# Reshaping an antibody interface on a Psychrobacter RsiV family protein

The surface this antibody covers is a patch of short helices and loops on an RsiV family protein from Psychrobacter. It is rich in aromatic side chains, with valines and a proline among them and aspartate and asparagine along one side. The binder is an Fv, made of heavy chain (HC) and light chain (LC) variable domains.

Target sequence: MLQSGKKPQVKALIYNAYKDWVKTVDKDVKNYEKNWPFTLSDNVTLTDKGIDIRYQHYAIAPYVYGMPVLSIPYDKLVGIIQPRFIPK

Starting design: VH: EVQLVESGGGLVQPGGSLRLSCAASGFDLKYFSTHWVRQAPGKGLEWVASIFAGVGATSYADSVKGRFTISADTSKNTAYLQMNSLRAEDTAVYYCARENALDSDGDRHPALDYWGQGTLVTVSS VL: DIQMTQSPSSLSASVGDRVTITCRASQSDDDDDFAWYQQKPGKAPKLLIYSATKLLSGVPSRFSGSRSGTDFTLTISSLQPEDFATYYCQQFYSDPALTFGQGTKVELK

Modelled complex:
Amino acid sequence: MLQSGKKPQVKALIYNAYKDWVKTVDKDVKNYEKNWPFTLSDNVTLTDKGIDIRYQHYAIAPYVYGMPVLSIPYDKLVGIIQPRFIPK
Amino acid sequence: EVQLVESGGGLVQPGGSLRLSCAASGFDLKYFSTHWVRQAPGKGLEWVASIFAGVGATSYADSVKGRFTISADTSKNTAYLQMNSLRAEDTAVYYCARENALDSDGDRHPALDYWGQGTLVTVSS
Amino acid sequence: DIQMTQSPSSLSASVGDRVTITCRASQSDDDDDFAWYQQKPGKAPKLLIYSATKLLSGVPSRFSGSRSGTDFTLTISSLQPEDFATYYCQQFYSDPALTFGQGTKVELK
């Protein structure tokens, strides 16, 4: 799915999605991240709107927040994932 | 250093009230679940109540519902157990414990990794 | 409600013995969110094993945990003088939120 040499760029997009998700659950993103650091997940799904990255319980959040899903829309993935995975 | 210190135990008459405190240091309790676990003299461990202070999510054992209230003040890094309508069977050492997620094989799994020293509550005439 | 039935409730053993303690969950759960604790008189419980089988860093390697279905086992391969204590199993996030076994006291024979 990923274009060659694009791992750093996709990690940066996922990290931005992580920060955006943290803002939905906490006022202090920096302090949250100190306690629940960002990490990558291999659970990636293509949707009609973009990619979803799903996390297991406890991976980036305490149990009460469930299994977070980070979403990146296709318009941010141009030049990063192979064009055949981007719907028309 | 992670530390939990309970306080507020003592002797109280049946029907009375006490408030226990669990002061946390070395971590921000806002981001962890805190549990109260009690142990009657010569008996085993019994879960009492839990709070996740970040959103104020609480749960209670059936034996204490309606009588006990767990709360937290994140600005003081302290959790509380308000105990009302106390009964003789509430006599116990009360511990607070932190639920953490520990790394294992690329995943994280829960454990009560730090406990306080306990505070004794005696409910007697 | 999930119940944790721990056996035996007590045992007598000598230094060097292999000790096995079993905890049975009343319901099957797909998660391995299950822990073992050691408690000495007058002290708070101390975590030994989490995720059913994972040894906490700093806990001696003579302790091990295993799972078969709803049966969870703590084993001490060669009992040491400091291991005379009471041991508790515990599960997470079934109903009720936490459940402990009733404990197993390991005493010097």

All structures and effects on binding here come from computational predictions of the complex, not from measurements. Binder residues carry an HC or LC label, unlabelled residues belong to the target, and numbering runs sequentially along each chain.

At the start, HC CDR-H1 meets D26, N31, Y32, N35 and W36. CDR-H2 lies against P62, V64 and Y65, CDR-H3 covers W36 and Y58, and LC CDR-L3 reaches Y63. Each round applies substitutions to the baseline, the best design so far.

Round 1. HC A101P and HC H109L both alter CDR-H3, where the alanine rests against W36 and Y58 and the histidine has no consistent target contact. The pair is predicted to weaken binding greatly. The variant has no reliable binding pose, so there are no new contacts to read. Proline restricts the backbone and may distort the loop, though the leucine could also contribute.

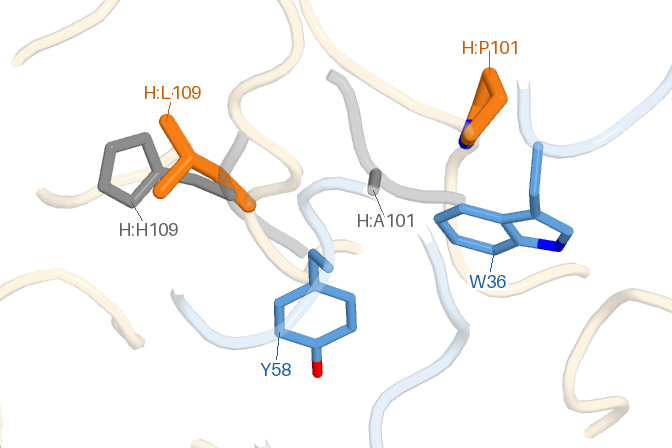
HC A101P and HC H109L, overlaid on the earlier design's pose near W36 and Y58, with old side chains in gray, new ones in orange and target residues in blue. Only one of the repeated predictions is pictured each time, with dashes for its possible hydrogen bonds; only those that persist from model to model count as bonds in the text.

Round 2. HC F52W enlarges the CDR-H2 ring that sits on P62, V64 and Y65, while LC S94G trims a CDR-L3 serine with no stable contact. Together they are predicted to weaken binding, and the starting design stays. The model cannot place this variant with confidence, which leaves the cause open.

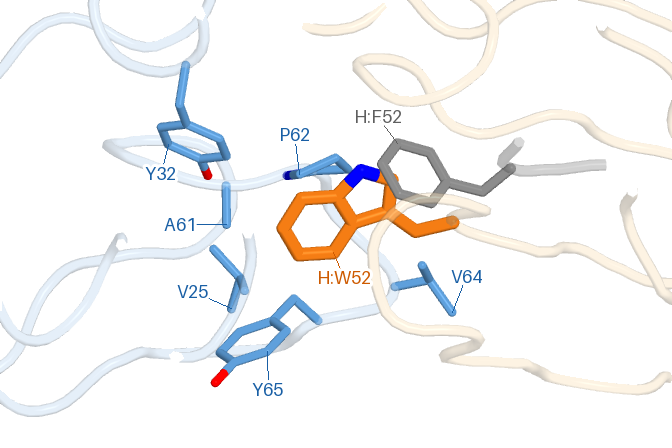
HC F52W beside V25, Y32, A61, P62, V64 and Y65.

Round 3. HC F52W again replaces the phenylalanine on P62, V64 and Y65, now with LC P96G, at a CDR-L3 proline that makes no regular contact. This combination is predicted to strengthen binding and becomes the baseline. The pose shifts, and HC W52 spans V25, Y32, A61, P62 and Y65, while LC G96 grazes Y63 and V64. HC V55 gains V25, and HC A101 leaves W36 and Y58. HC E99 now packs on Y58 and hydrogen bonds to it through its backbone instead of its side chain. The broad indole plausibly suits this hydrophobic patch, but the contrast with round 2 suggests that the accompanying CDR-L3 change matters too.

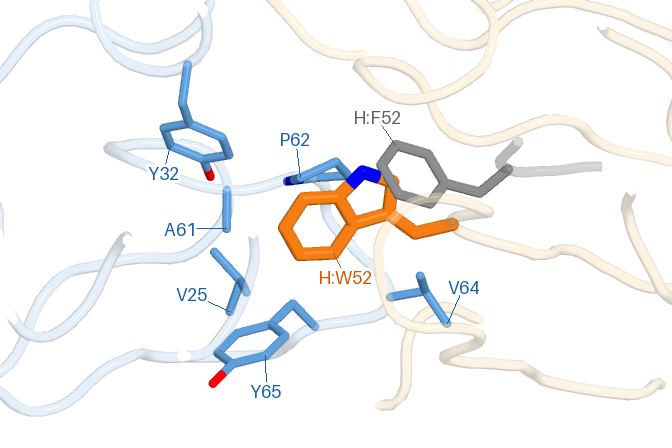
HC F52W with target residues V25, Y32, A61, P62, V64 and Y65.

Round 4. HC S33T adds a methyl group to a CDR-H1 serine that brushes P62 and V64, and HC W52F restores the smaller ring on the hydrophobic patch. Binding is predicted to weaken sharply. The threonine still barely reaches the target, and the phenylalanine keeps Y32, P62 and Y65 but misses V25 and A61. HC Y31 loses its hydrogen bond to N31. HC E99 reverts to a side-chain bond with Y58 and loses its bond to the Y63 backbone. New packing by HC A101 on Y58 and LC S94 on H57 apparently cannot make up for the reduced coverage and altered bonds.

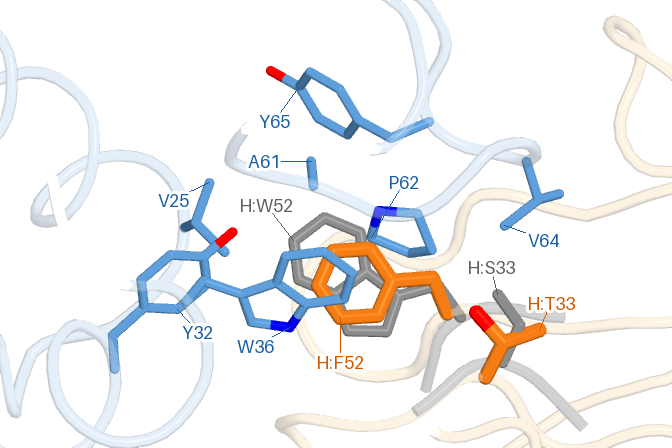
HC W52F and HC S33T among V25, Y32, W36, A61, P62, V64 and Y65.

Round 5. HC K30E and HC R108E reverse two positive charges. The CDR-H1 lysine forms a salt bridge with D26, and the CDR-H3 arginine hydrogen bonds to N35 while lying along N35, W36 and Y58. The swaps are predicted to weaken binding severely, and no dependable pose emerges. A glutamate facing D26 would likely be repelled, and the other could not donate the arginine's hydrogen bonds.

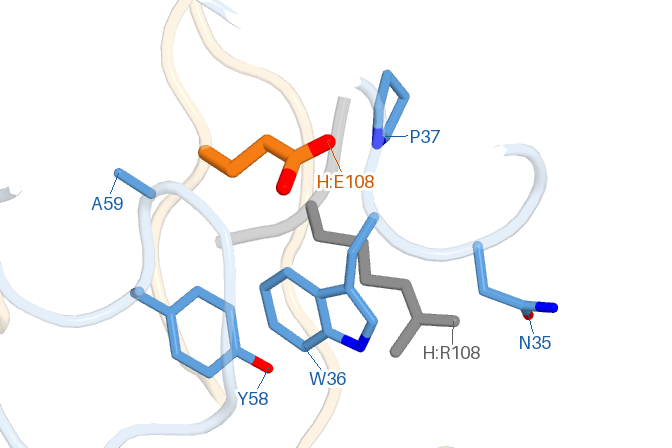
HC R108E, overlaid on the earlier design's pose, with N35, W36, P37, Y58 and A59.

Round 6. HC E99L replaces the glutamate that engages Y58 and hydrogen bonds to the Y63 backbone, and HC H109R replaces a histidine that only skims Y58. The prediction is much weaker binding, with the antibody's position left uncertain. Leucine has no polar group to offer the Y63 backbone, a likely cost, although the arginine's part is unknown.

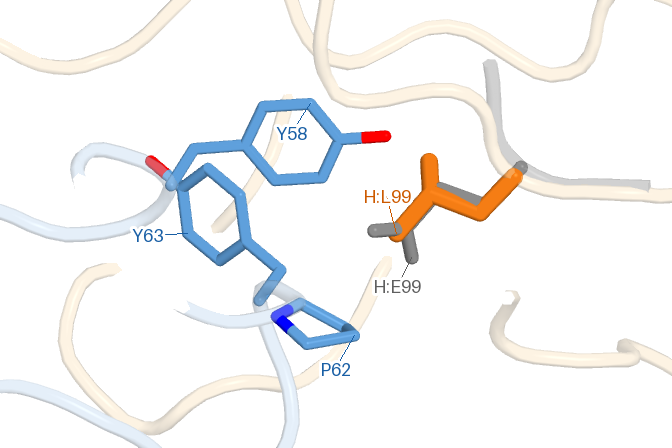
HC E99L, overlaid on the earlier design's pose, near Y58, P62 and Y63.

Round 7. LC D31N neutralizes a CDR-L1 aspartate in faint contact with Q56 and Y63, and LC Y93G removes a CDR-L3 ring that by now only brushes Y63. These are predicted to strengthen binding, and both join the baseline. Each new residue merely grazes Y63, so the contacts do not explain the gain. Less charge in an acidic loop or less crowding near Y63 might be responsible.

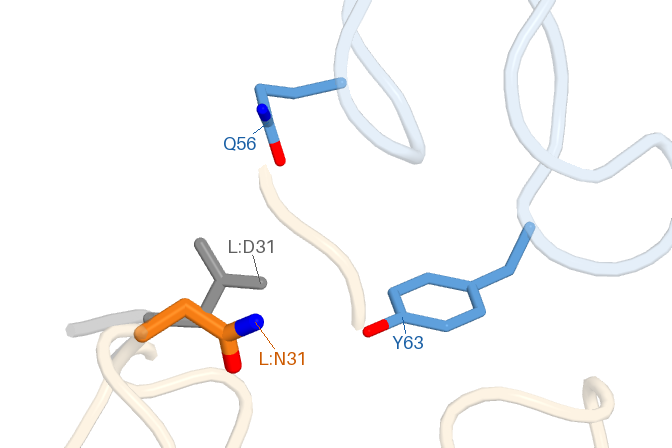
LC D31N next to Q56 and Y63.

Round 8. HC S33T, at the serine that skims P62 and V64, is paired with HC A101P, at an alanine now without a steady contact. A large weakening of binding is predicted. The threonine adds no contact, while the proline packs against W36 and Y58. HC E99 trades its backbone bond to Y58 for a side-chain one and loses its bond to the Y63 backbone. The same rearrangement accompanies HC S33T in round 4, hinting that the threonine disturbs this network.

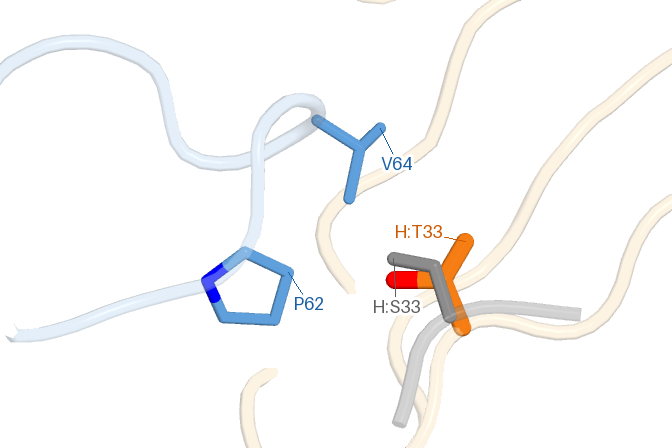
HC S33T beside P62 and V64.

Round 9. HC G54L puts a side chain on a CDR-H2 glycine that just reaches V25, and HC A101P again replaces the alanine that sits clear of the target. The pair is predicted to weaken binding substantially. Yet the leucine packs on V25, D26 and Y32, the proline meets W36 and Y58, and HC N100 gains a backbone hydrogen bond to Y58. These added contacts do not account for the loss, and strain from the proline is one possibility.

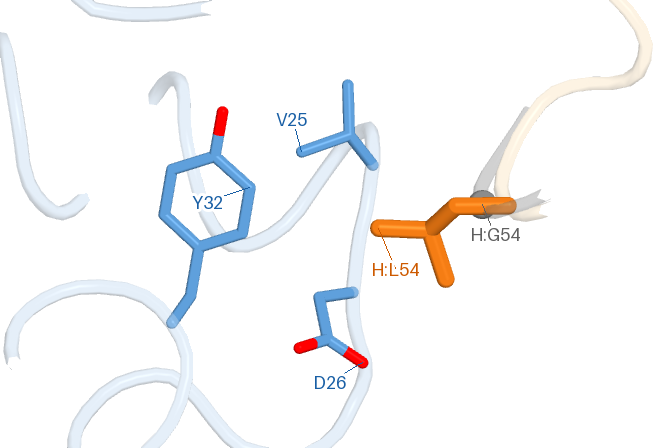
HC G54L with V25, D26 and Y32.

Round 10. LC F92W enlarges a CDR-L3 ring resting on Y63, alongside HC A101P at the same noncontacting alanine. Predicted binding weakens considerably. The tryptophan stays on Y63, the proline touches Y58, and HC E99 adds a hydrogen bond to Y58. No contact loss explains the result, but HC A101P has now accompanied a large drop with four different partners, which makes it the likely liability.

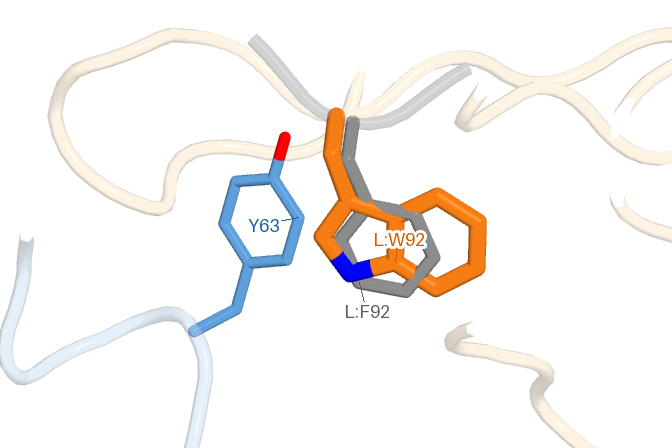
LC F92W against Y63.

Round 11. HC W52N puts a small polar residue in place of the indole covering V25, Y32, A61, P62 and Y65. HC P110M replaces a CDR-H3 proline nestled against Y58 and Y63. The changes are predicted to weaken binding drastically, and the model finds no convincing pose. Asparagine probably leaves the hydrophobic patch poorly covered, while methionine may loosen a loop that proline holds in shape.

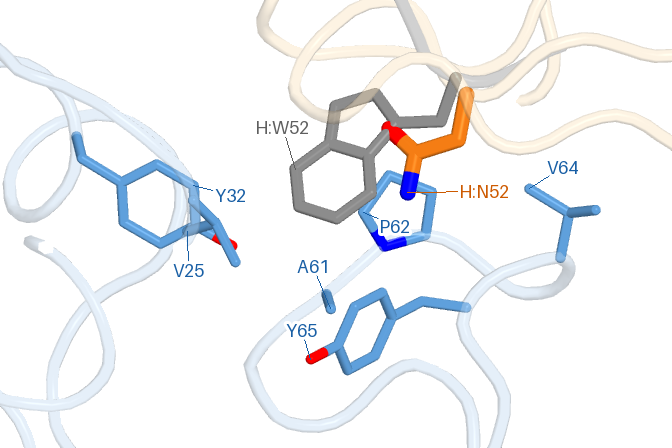
HC W52N, overlaid on the earlier design's pose, amid V25, Y32, A61, P62, V64 and Y65.

Round 12. HC E99Y and HC N100L change neighbors in CDR-H3: the glutamate bonded to Y58 and Y63, and an asparagine in light contact with Y58. Binding is expected to be far weaker, and the docking is unreliable. Tyrosine can hydrogen bond, but its bulky, neutral ring is probably a poor substitute for a carboxylate reaching the Y63 backbone.

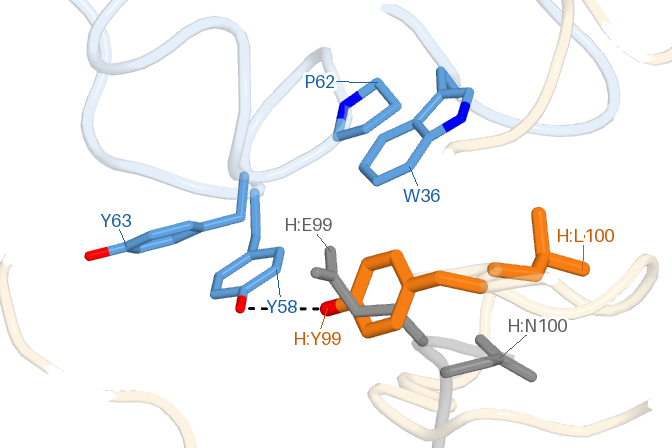
HC E99Y and HC N100L near W36, Y58, P62 and Y63.

Round 13. HC A57L extends a CDR-H2 alanine that grazes V64, and LC N31G removes the asparagine that brushes Y63. This is predicted to weaken binding by a wide margin. The leucine packs on V64 and Y65, while the glycine has no lasting contact. HC E99 loses its backbone bond to Y58 as HC N100 and HC A101 form their own, and HC A101 also packs on that ring. Either substitution may have nudged CDR-H3 into a less favorable position.

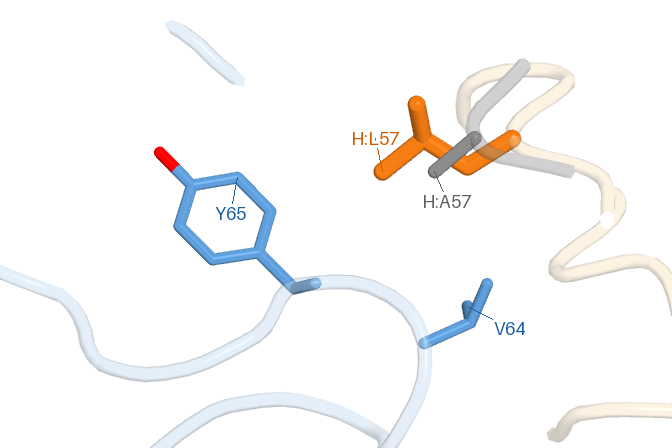
HC A57L beside V64 and Y65.

Round 14. HC F32M replaces a CDR-H1 ring that only just meets N35, and HC W52I replaces the tryptophan spread across the hydrophobic patch. Much weaker binding is predicted, with no well-defined pose. Isoleucine is hydrophobic but lacks a broad, flat face, which suggests that size and shape matter here. The methionine could also unsettle CDR-H1.

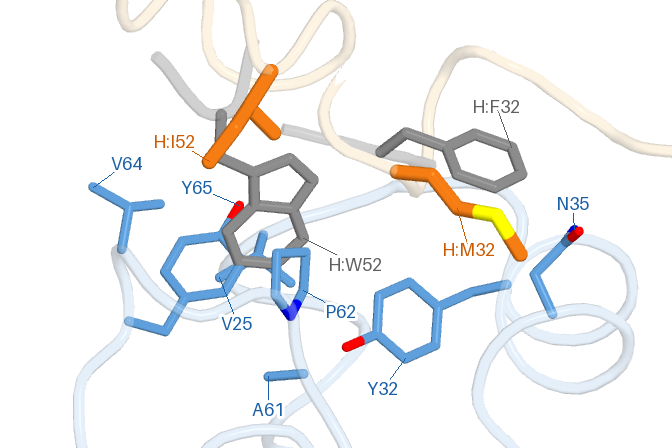
HC W52I and HC F32M with V25, Y32, N35, A61, P62, V64 and Y65.

Round 15. HC S50A removes a CDR-H2 hydroxyl at the fringe of V64, and LC D33Y replaces a CDR-L1 aspartate that hydrogen bonds to and packs on Y63. Predicted binding is essentially unchanged, so the baseline stays. The alanine still skims V64. The tyrosine packs on Y63 but bonds to the H57 backbone, while the LC G93 backbone picks up a bond to Y63. The contacts gained may simply balance the one lost.

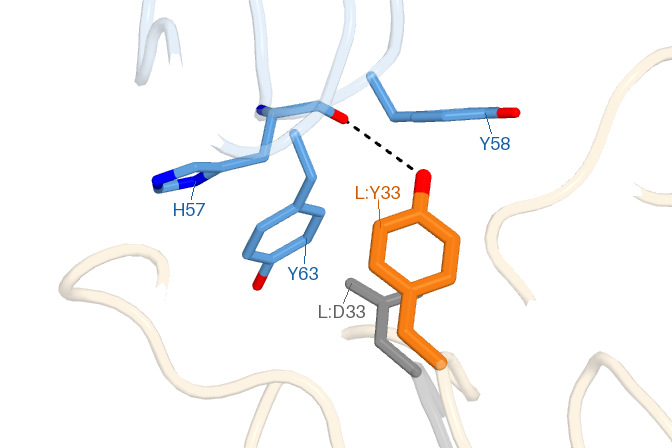
LC D33Y near H57, Y58 and Y63.

Round 16. HC K30R changes the lysine paired with D26. HC Y31E replaces a tyrosine that hydrogen bonds to D26 and N31, packs on N31, Y32 and N35, and bonds to W36 through its backbone. The pair is predicted to weaken binding heavily, and no trustworthy pose remains. Arginine keeps the positive charge, so the likelier cause is the glutamate, which removes the ring and brings negative charge close to D26.

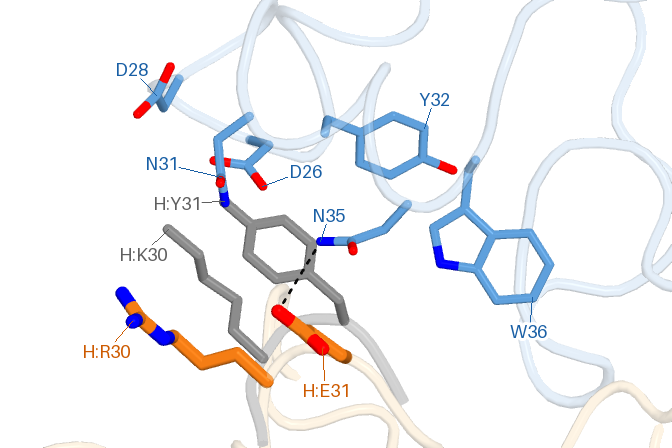
HC Y31E and HC K30R among D26, D28, N31, Y32, N35 and W36.

Round 17. HC E99I replaces the glutamate linking Y58 and Y63, and HC H109N replaces the histidine at the edge of Y58. Binding is predicted to weaken steeply, and the pose is unresolved. Leucine, tyrosine and isoleucine at HC 99 have all gone with the same result. Although each came with another change, the pattern points to a need for the glutamate.

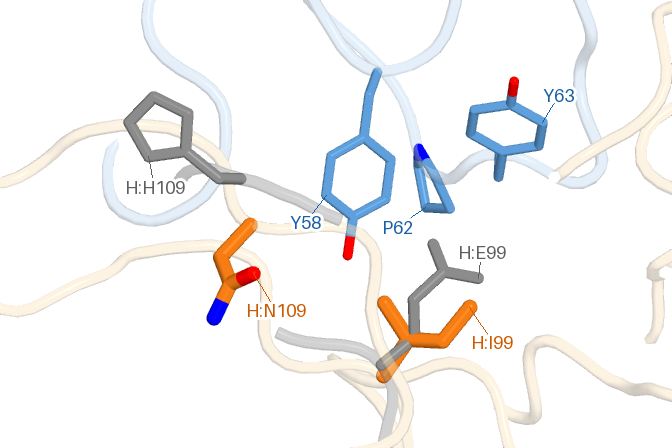
HC E99I and HC H109N beside Y58, P62 and Y63.

Round 18. HC G54L, at the glycine just touching V25, is combined with LC F92W, at the phenylalanine lying on Y63. Together they are predicted to strengthen binding, and both enter the baseline. The leucine packs on V25, D26 and Y32, and the tryptophan stays against Y63. Each probably covers more nonpolar surface, though their separate contributions are unknown. Both appeared with HC A101P in rounds 9 and 10, so this result further implicates the proline.

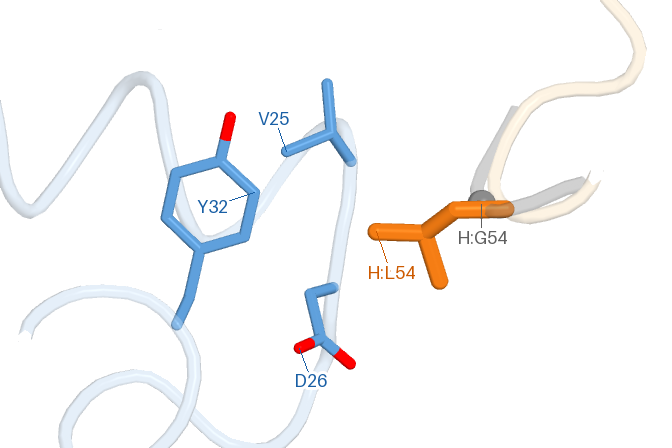
HC G54L against V25, D26 and Y32.

The best design is the one from round 18, carrying HC F52W and HC G54L with LC D31N, LC F92W, LC Y93G and LC P96G. It is predicted to bind far more strongly than the starting design, with a confidently modelled interface.

Final design: VH: EVQLVESGGGLVQPGGSLRLSCAASGFDLKYFSTHWVRQAPGKGLEWVASIWALVGATSYADSVKGRFTISADTSKNTAYLQMNSLRAEDTAVYYCARENALDSDGDRHPALDYWGQGTLVTVSS VL: DIQMTQSPSSLSASVGDRVTITCRASQSDDNDDFAWYQQKPGKAPKLLIYSATKLLSGVPSRFSGSRSGTDFTLTISSLQPEDFATYYCQQWGSDGALTFGQGTKVELK

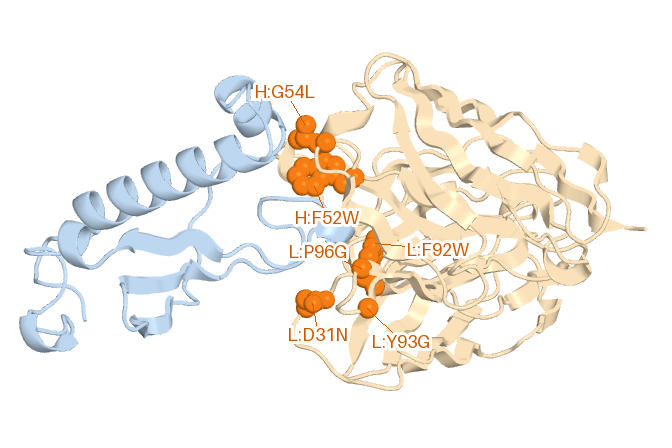
The whole final complex, with the target in pale blue, the binder in pale orange and side chains that differ from the start as orange spheres.

For this target, the predictions favor broad hydrophobic coverage flanked by specific polar contacts. The patch formed by V25, Y32, A61, P62 and Y65 suits a large aromatic at HC 52, with HC L54 and HC V55 alongside and a small HC A57 on V64. The polar edge favors a positive HC K30 opposite D26, the ring and hydroxyl of HC Y31 near D26 and N31, and HC R108 to bond with N35 and lie against W36.

Y58 and Y63 are best served by glutamate at HC 99 and proline at HC 110. On the light chain, LC W92 packs on Y63, LC D33 hydrogen bonds to it, and the LC S94 backbone reaches H57. Tyrosine appears tolerable at LC 33, and the favored designs have glycines at LC 93 and LC 96.

With the caution that substitutions always came in pairs, the predictions argue against proline at HC 101, threonine at HC 33, smaller residues at HC 52, hydrophobic or aromatic replacements for HC E99, and acidic residues at HC 30, HC 31 or HC 108. Extra contacts alone are a poor guide, since several variants gain them and are still predicted to bind much more weakly.